The target is an ASCH domain-containing protein from unclassified Candidatus Saccharibacteria.

Target sequence: MLAYHEVSLDQLGSVLENGLRQGNRGSKGDDKMIVETDEYLDVRCPKHLKAQGVSRAKNIYAYIRSGDEIIDIVDGSRVSIEEFVERSRGGLLEISVDDRRCFVSDLDTYDALKAAIEGRVNRSELERLADSYWSKVKPVTESADYRRPELMITYDLSPIDLTRLS

Starting minibinder sequence: SREERNAQLIAAYMQRVQALFEEHERQRAQVLQQLDGRERRRRERELRRRYRRELQQAYEELIRALQ

Predicted complex (target, then binder):
Amino acid sequence: MLAYHEVSLDQLGSVLENGLRQGNRGSKGDDKMIVETDEYLDVRCPKHLKAQGVSRAKNIYAYIRSGDEIIDIVDGSRVSIEEFVERSRGGLLEISVDDRRCFVSDLDTYDALKAAIEGRVNRSELERLADSYWSKVKPVTESADYRRPELMITYDLSPIDLTRLS
Amino acid sequence: SREERNAQLIAAYMQRVQALFEEHERQRAQVLQQLDGRERRRRERELRRRYRRELQQAYEELIRALQ
Repeated sequence: MLAYHEVSLDQLGSVLENGLRQGNRGSKGDDKMIVETDEYLDVRCPKHLKAQGVSRAKNIYAYIRSGDEIIDIVDGSRVSIEEFVERSRGGLLEISVDDRRCFVSDLDTYDALKAAIEGRVNRSELERLADSYWSKVKPVTESADYRRPELMITYDLSPIDLTRLS
Repeated sequence: SREERNAQLIAAYMQRVQALFEEHERQRAQVLQQLDGRERRRRERELRRRYRRELQQAYEELIRALQ
């Protein structure tokens, strides 16, 4: 299946030469709340997902296509590929992925947990939110009607899987 | 209890963002049906800017209420 991945311009050459690898967080590694939330989630990752390579901290993330549009993970808006290319300012990749090794997650549930961590909500509610997040992680081959779906890719992508669109 | 209050605040936030999305999609559908070309693109951008402001406001209100 085809999906979409943004990469910073200063890393684009290396990515096109070497591919995309598990564990490379890029600029997301600079966001303390994302790092903390991902670590909290990974501690609670169900065994059956973990065995399939699912990990917030390690996986490669991508945008999902709906028809001829990309679903923007920031706000859930549907955006034409042409507009997304223009917006990305040269760092947009079209990636070919094995859909049997990909999962979809619900970023609205992710953000609820992140807000609860930032607000120092009690442990029992954090655990409930984390479990709610994981309960909505499914194989991408299953139907999901999320406002803000995010593709999780559990393996490394080689340069042959990547096509620069911008 | 504080636990019940926080759970209610988070649930209300989730409902609020879903409602904002549904309203945005309704407005976008009307723009796509009624306009084309440059005028359609301009209007879509205006709708998205307003939608993003409302989403950001909802998130900030949640954070303040939880603290």

Every structure and outcome here is a computed prediction, and none rests on measurement.

What do Asn6Arg and Leu62Tyr do to the starting binder, which is the first template?

Result: The pair ranks far lower. In the template, Asn6 on the binder's first helix rests against target Val121, and Leu62 on its second helix grazes target Ala115. The variant has no reliable modelled position on the target, so its contacts cannot be read.

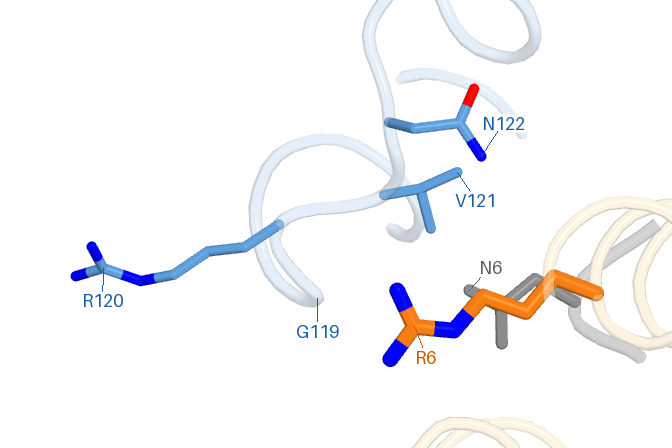
Asn6Arg beside target Val121 and Asn122, with the old side chain gray, the new one orange and target residues blue. These views use one predicted model apiece and draw its polar contacts as dashes; the text goes by what most predictions agree on, which may be fewer bonds.

What happens with Leu62Tyr alone?

Result: This variant is predicted to bind much more weakly. Tyr62 packs against target Ala115 and hydrogen-bonds to the backbone of Ala112, but binder Glu3 loses its hold on target Asn122. The ring may be too bulky to lie between the facing helices. This change could account for the previous drop, leaving the effect of Asn6Arg unknown.

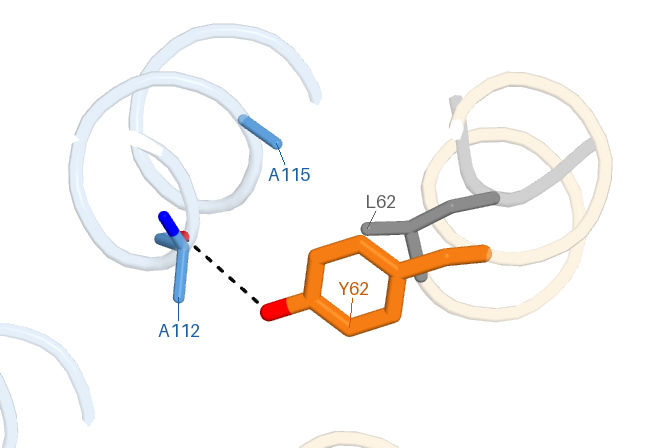
Leu62Tyr with target Ala112 and Ala115.

How does Tyr51Lys, in the second helix, fare?

Result: The rank is about the same, and the template stays. Lys51 keeps the tyrosine's packing and backbone hydrogen bond with target Asp75, while trading a hydrogen bond to Arg147 for one to Ser77. Binder Gln18 and Phe21 gain contacts as Val17 and Arg28 lose theirs, which may even out.

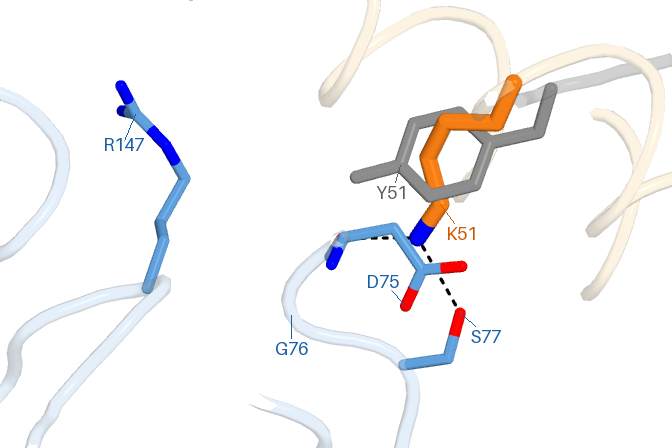
Tyr51Lys with target Asp75, Ser77 and Arg147.

What follows from Ile10His and Gln18Glu in the first helix?

Result: The predicted effect is negative. Ile10 packs against target Leu129 in the template, whereas the variant sits differently, with His10 hydrogen-bonded to target Glu17. Glu18 loses the glutamine's faint contact with target Arg147. Removing a hydrophobic anchor could explain the shift, though neither change is tested alone.

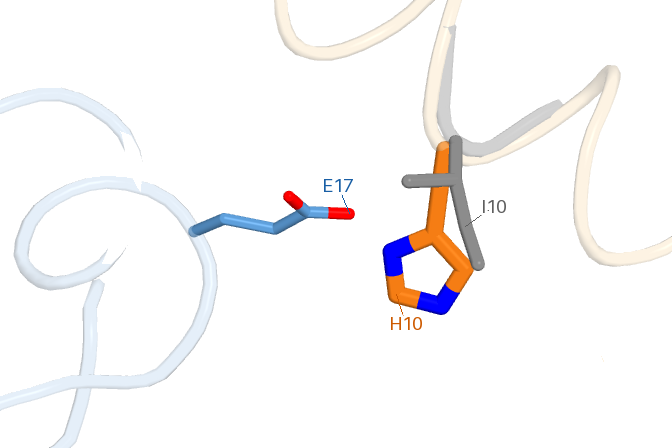
Ile10His with target Glu17, the template overlaid on the variant.

How does the binder respond to Phe21Arg and Arg28Trp?

Result: It ranks far lower and finds no dependable pose. In the template, Phe21 lies against target Arg147, while Arg28 forms a salt bridge with target Glu69 and a hydrogen bond to the backbone of Arg78. Arginine at 21 could be repelled by Arg147, and tryptophan cannot form a salt bridge, so either may contribute.

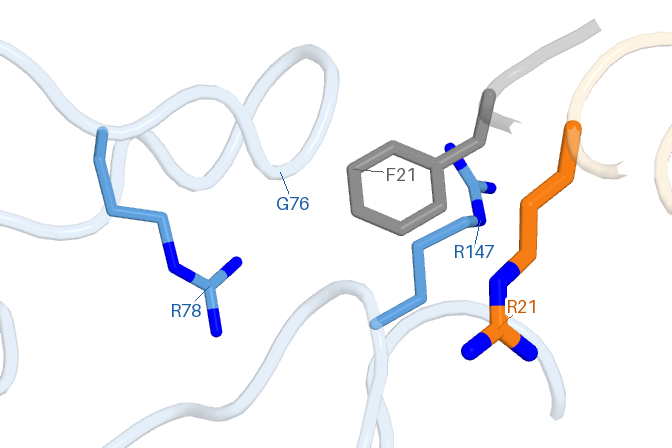
Phe21Arg with target Gly76, Arg78 and Arg147.

What do Arg48Phe and Leu55Tyr bring to the second helix?

Result: The predicted effect is strongly negative. Arg48 only brushes target Asp75, Ser77 and Val79, whereas Phe48 packs against Ser77 and Arg87. Tyr55 keeps the leucine's contact with target Asp75 and adds a hydrogen bond to Arg148. These gains do not explain the drop, although the rings may suit this charged surface poorly.

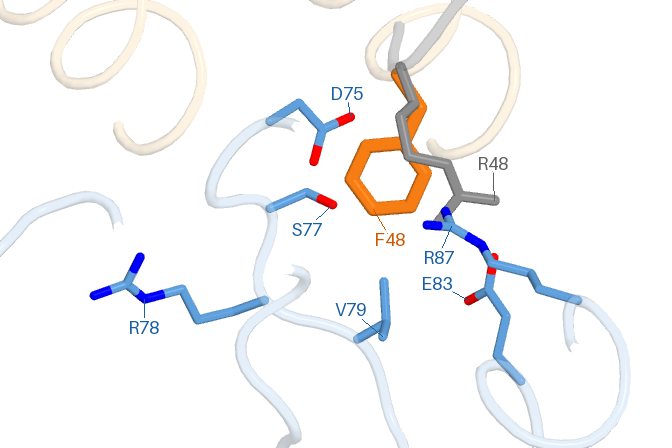
Arg48Phe with target Asp75, Ser77 and Arg87.

What is the effect of Arg48Lys?

Result: This design is predicted to bind more tightly and becomes the template. In place of the arginine's glancing contacts, Lys48 forms a salt bridge with target Asp72 and a hydrogen bond to Ser77, despite lying near the like-charged Arg87. Its slimmer tip probably fits this polar site better. Elsewhere, binder Glu3 and Asn6 engage target Glu125, while Glu3's packing on Asn122 and Arg28's backbone hydrogen bond to the target disappear.

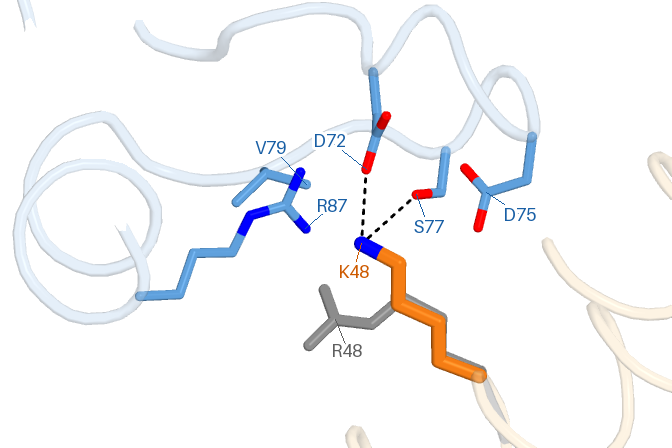
Arg48Lys with target Asp72, Ser77 and Arg87.

How does Leu66Phe, near the binder's end, compare?

Result: The predicted effect is neutral, so Leu66 stays. Leucine already covers target Ala116 and Val121, and phenylalanine also reaches Ala115. Either hydrophobic side chain seems adequate for this nonpolar patch.

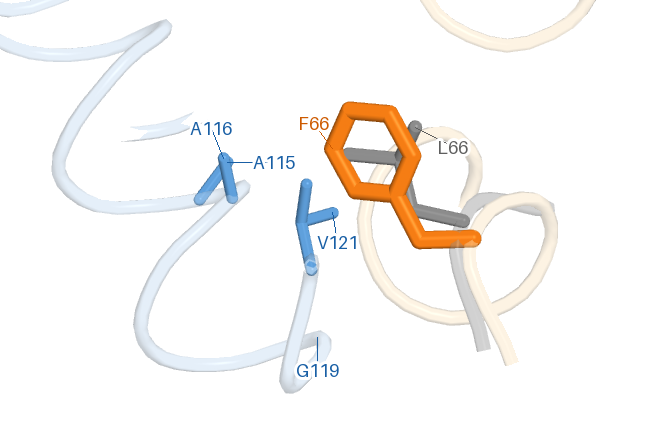
Leu66Phe with target Ala115, Ala116 and Val121.

What comes of pairing Ile10Asn with Arg52Tyr?

Result: The variant ranks far lower, with no trustworthy placement on the target. Template Ile10 contacts target Leu129, while Arg52 forms salt bridges with target Asp72 and Asp75 and packs against Val74. Asparagine is a poor partner for leucine, and tyrosine lacks the charge to match the aspartates. Both losses could matter.

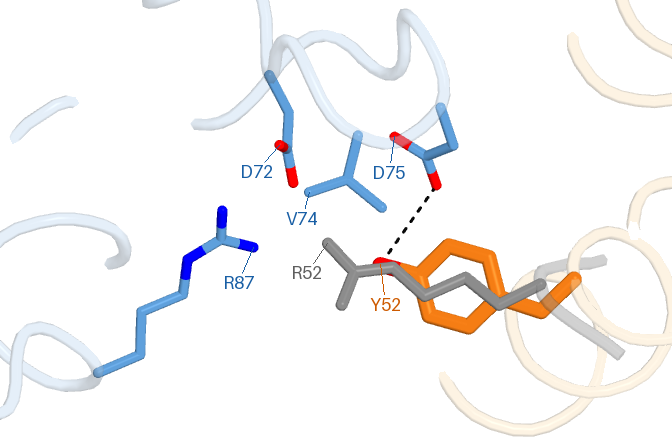
Arg52Tyr with target Asp72, Val74, Asp75 and Arg87.

What do Ala11Glu and Ile63Val do together?

Result: The pair ranks higher, and both changes enter the template. Position 11 has no steady target contact before or after, and Val63 packs against target Ala115 and Glu118 as isoleucine does. Binder Tyr59 gains a hydrogen bond to target Glu118, while binder Met14 loses contact with target Thr109. The smaller valine might let the helix settle closer, but neither change can be credited alone.

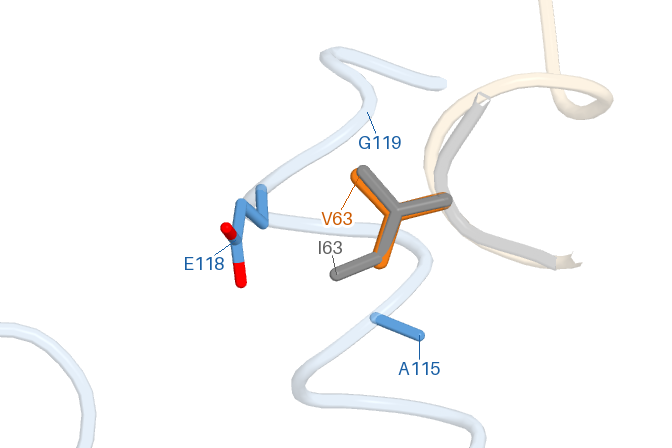
Ile63Val with target Ala115 and Glu118.

What is the outcome of His24Leu with Tyr59Gln?

Result: The binder is predicted to bind much more weakly. Position 24, in the first helix, only skims target Ser77 either way. Tyr59 packs against target Asp111 and Ala115 and hydrogen-bonds to Lys114, Glu118 and the Ala115 backbone, whereas Gln59 merely grazes Asp111. Binder Lys48 also loses its polar contacts. The missing tyrosine is the likelier cause, though it is not isolated.

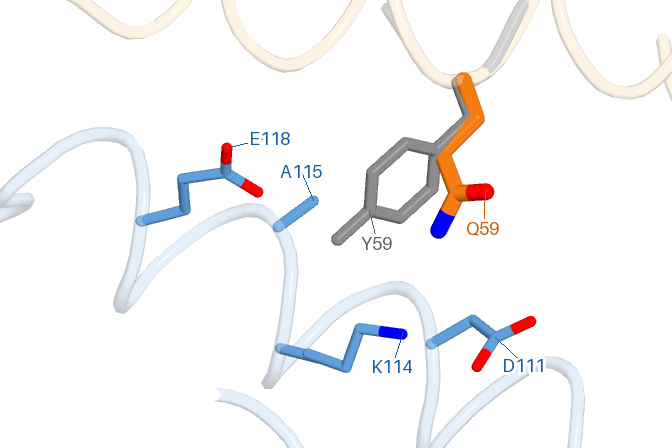
Tyr59Gln with target Asp111, Lys114, Ala115 and Glu118.

How does Arg28Lys affect the design?

Result: Its rank is essentially unchanged, so Arg28 remains. The salt bridge with target Glu69 gives way to a hydrogen bond from Lys28 to the backbone of target Arg78. That bridge appears to be replaceable.

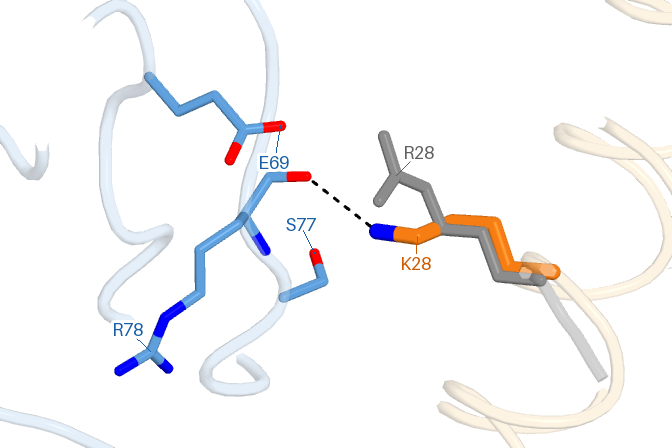
Arg28Lys with target Glu69, Ser77 and Arg78.

What happens when Glu3His accompanies Tyr59Trp?

Result: The predicted effect is large and negative. Near the start of the first helix, Glu3 rests on target Glu125, whereas His3 packs against and hydrogen-bonds to Asn122. Trp59 keeps contact with target Ala115 but none of the tyrosine's hydrogen bonds, and binder Lys48 loses its bridge to target Asp72. As with glutamine, position 59 may miss tyrosine's combination of ring and hydroxyl, though His3 could share the blame.

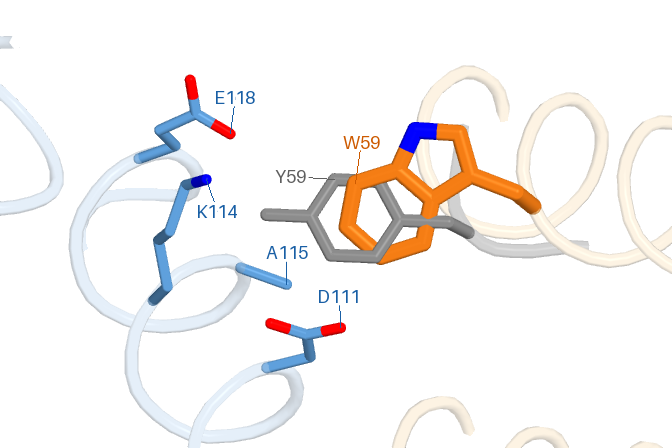
Tyr59Trp with target Asp111, Lys114, Ala115 and Glu118.

How do Asn6His and Val17Thr perform?

Result: They rank about level with the template and are not kept. His6 preserves the asparagine's hydrogen bond to target Glu125 and adds packing there and on Val121. The more polar Thr17 only brushes target Arg147, which valine packs against. A small gain may offset a small loss.

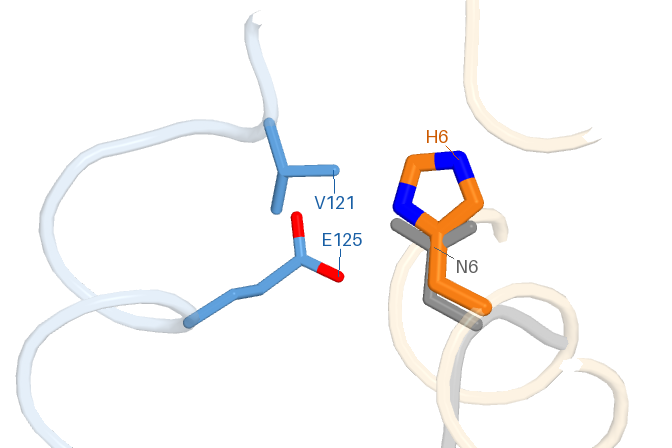
Asn6His with target Val121 and Glu125.

What do Phe21Tyr and Lys48Asn produce?

Result: Predicted binding is about the same, and the template stands. Tyr21 keeps the ring's contact with target Arg147 but not with Gly76. Asn48 gives up the lysine's bonds to target Asp72 and Ser77, while binder Arg28 switches its salt bridge from target Glu69 to Glu83. Lysine's bonds thus seem dispensable here, and its earlier advantage may partly reflect being less bulky than arginine.

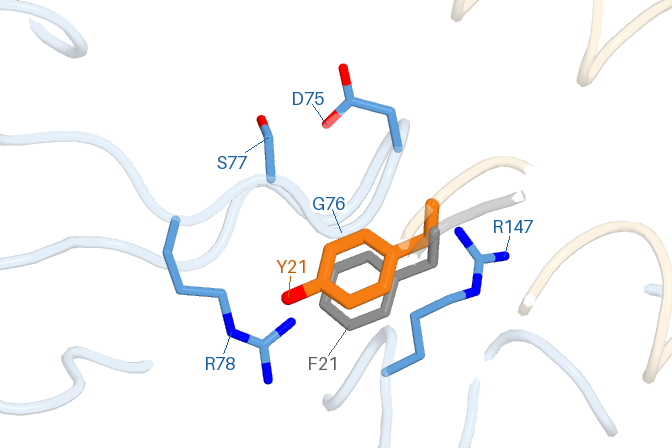
Phe21Tyr with target Gly76 and Arg147.

What is the effect of Met14Lys with Tyr51Arg?

Result: The pair ranks lower. Met14, in the first helix, packs against target Asp108, whereas Lys14 only grazes Thr109 and Ala112. Arg51 lies against target Asp75 and Ser77 but loses the hydrogen bonds to Arg147 and the Asp75 backbone. The tolerated Lys51 retains that backbone bond, so its loss may matter, as may the methionine's packing.

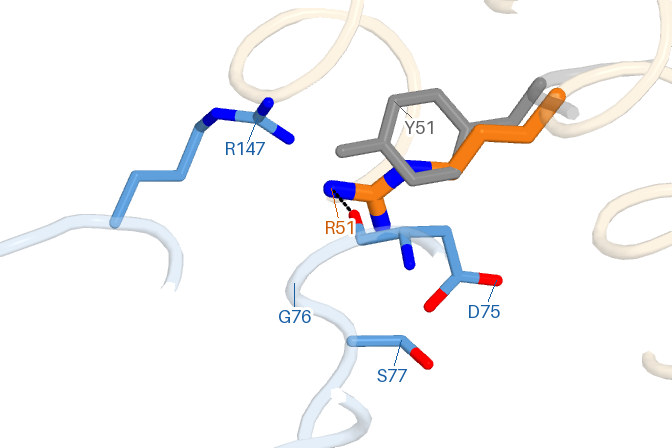
Tyr51Arg with target Asp75, Ser77 and Arg147.

The best design overall carries Ala11Glu, Arg48Lys and Ile63Val. It ranks higher than the start, and its interface is predicted with confidence.

Final sequence: SREERNAQLIEAYMQRVQALFEEHERQRAQVLQQLDGRERRRRERELKRRYRRELQQAYEELVRALQ

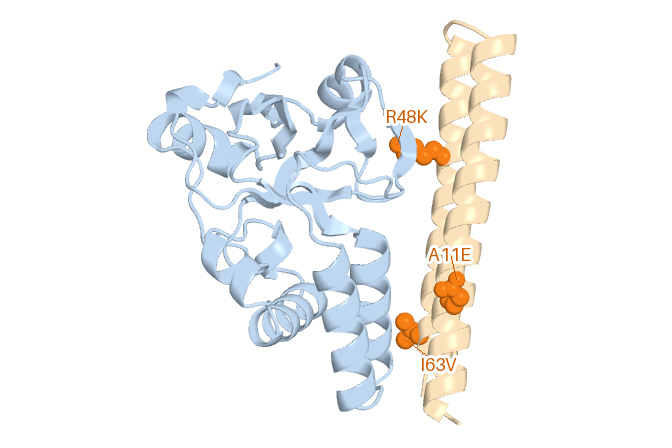
The final complex, with the target pale blue, the binder pale orange and the changed side chains as orange spheres.

Against the target's acidic patch at Asp72 and Asp75, the predictions favor binder Arg52, a slim polar residue such as lysine at 48, and tyrosine or lysine at 51 to bond with the Asp75 backbone. Along the target helix bearing Ala115, they favor Tyr59 for both packing and hydrogen bonds, compact hydrophobic residues at 62 and 63, and leucine or phenylalanine at 66.

On the binder's first helix, they favor hydrophobic Ile10 against target Leu129, Met14 against Asp108, an aromatic ring at 21 against Arg147, and either arginine or lysine at 28.

The clearest change to avoid is tyrosine at 62. Polar residues at 10, replacements for Arg52 or Tyr59, and rings at 48 and 55 also accompany lower ranks, though only in paired changes. Added contacts do not by themselves mean tighter predicted binding.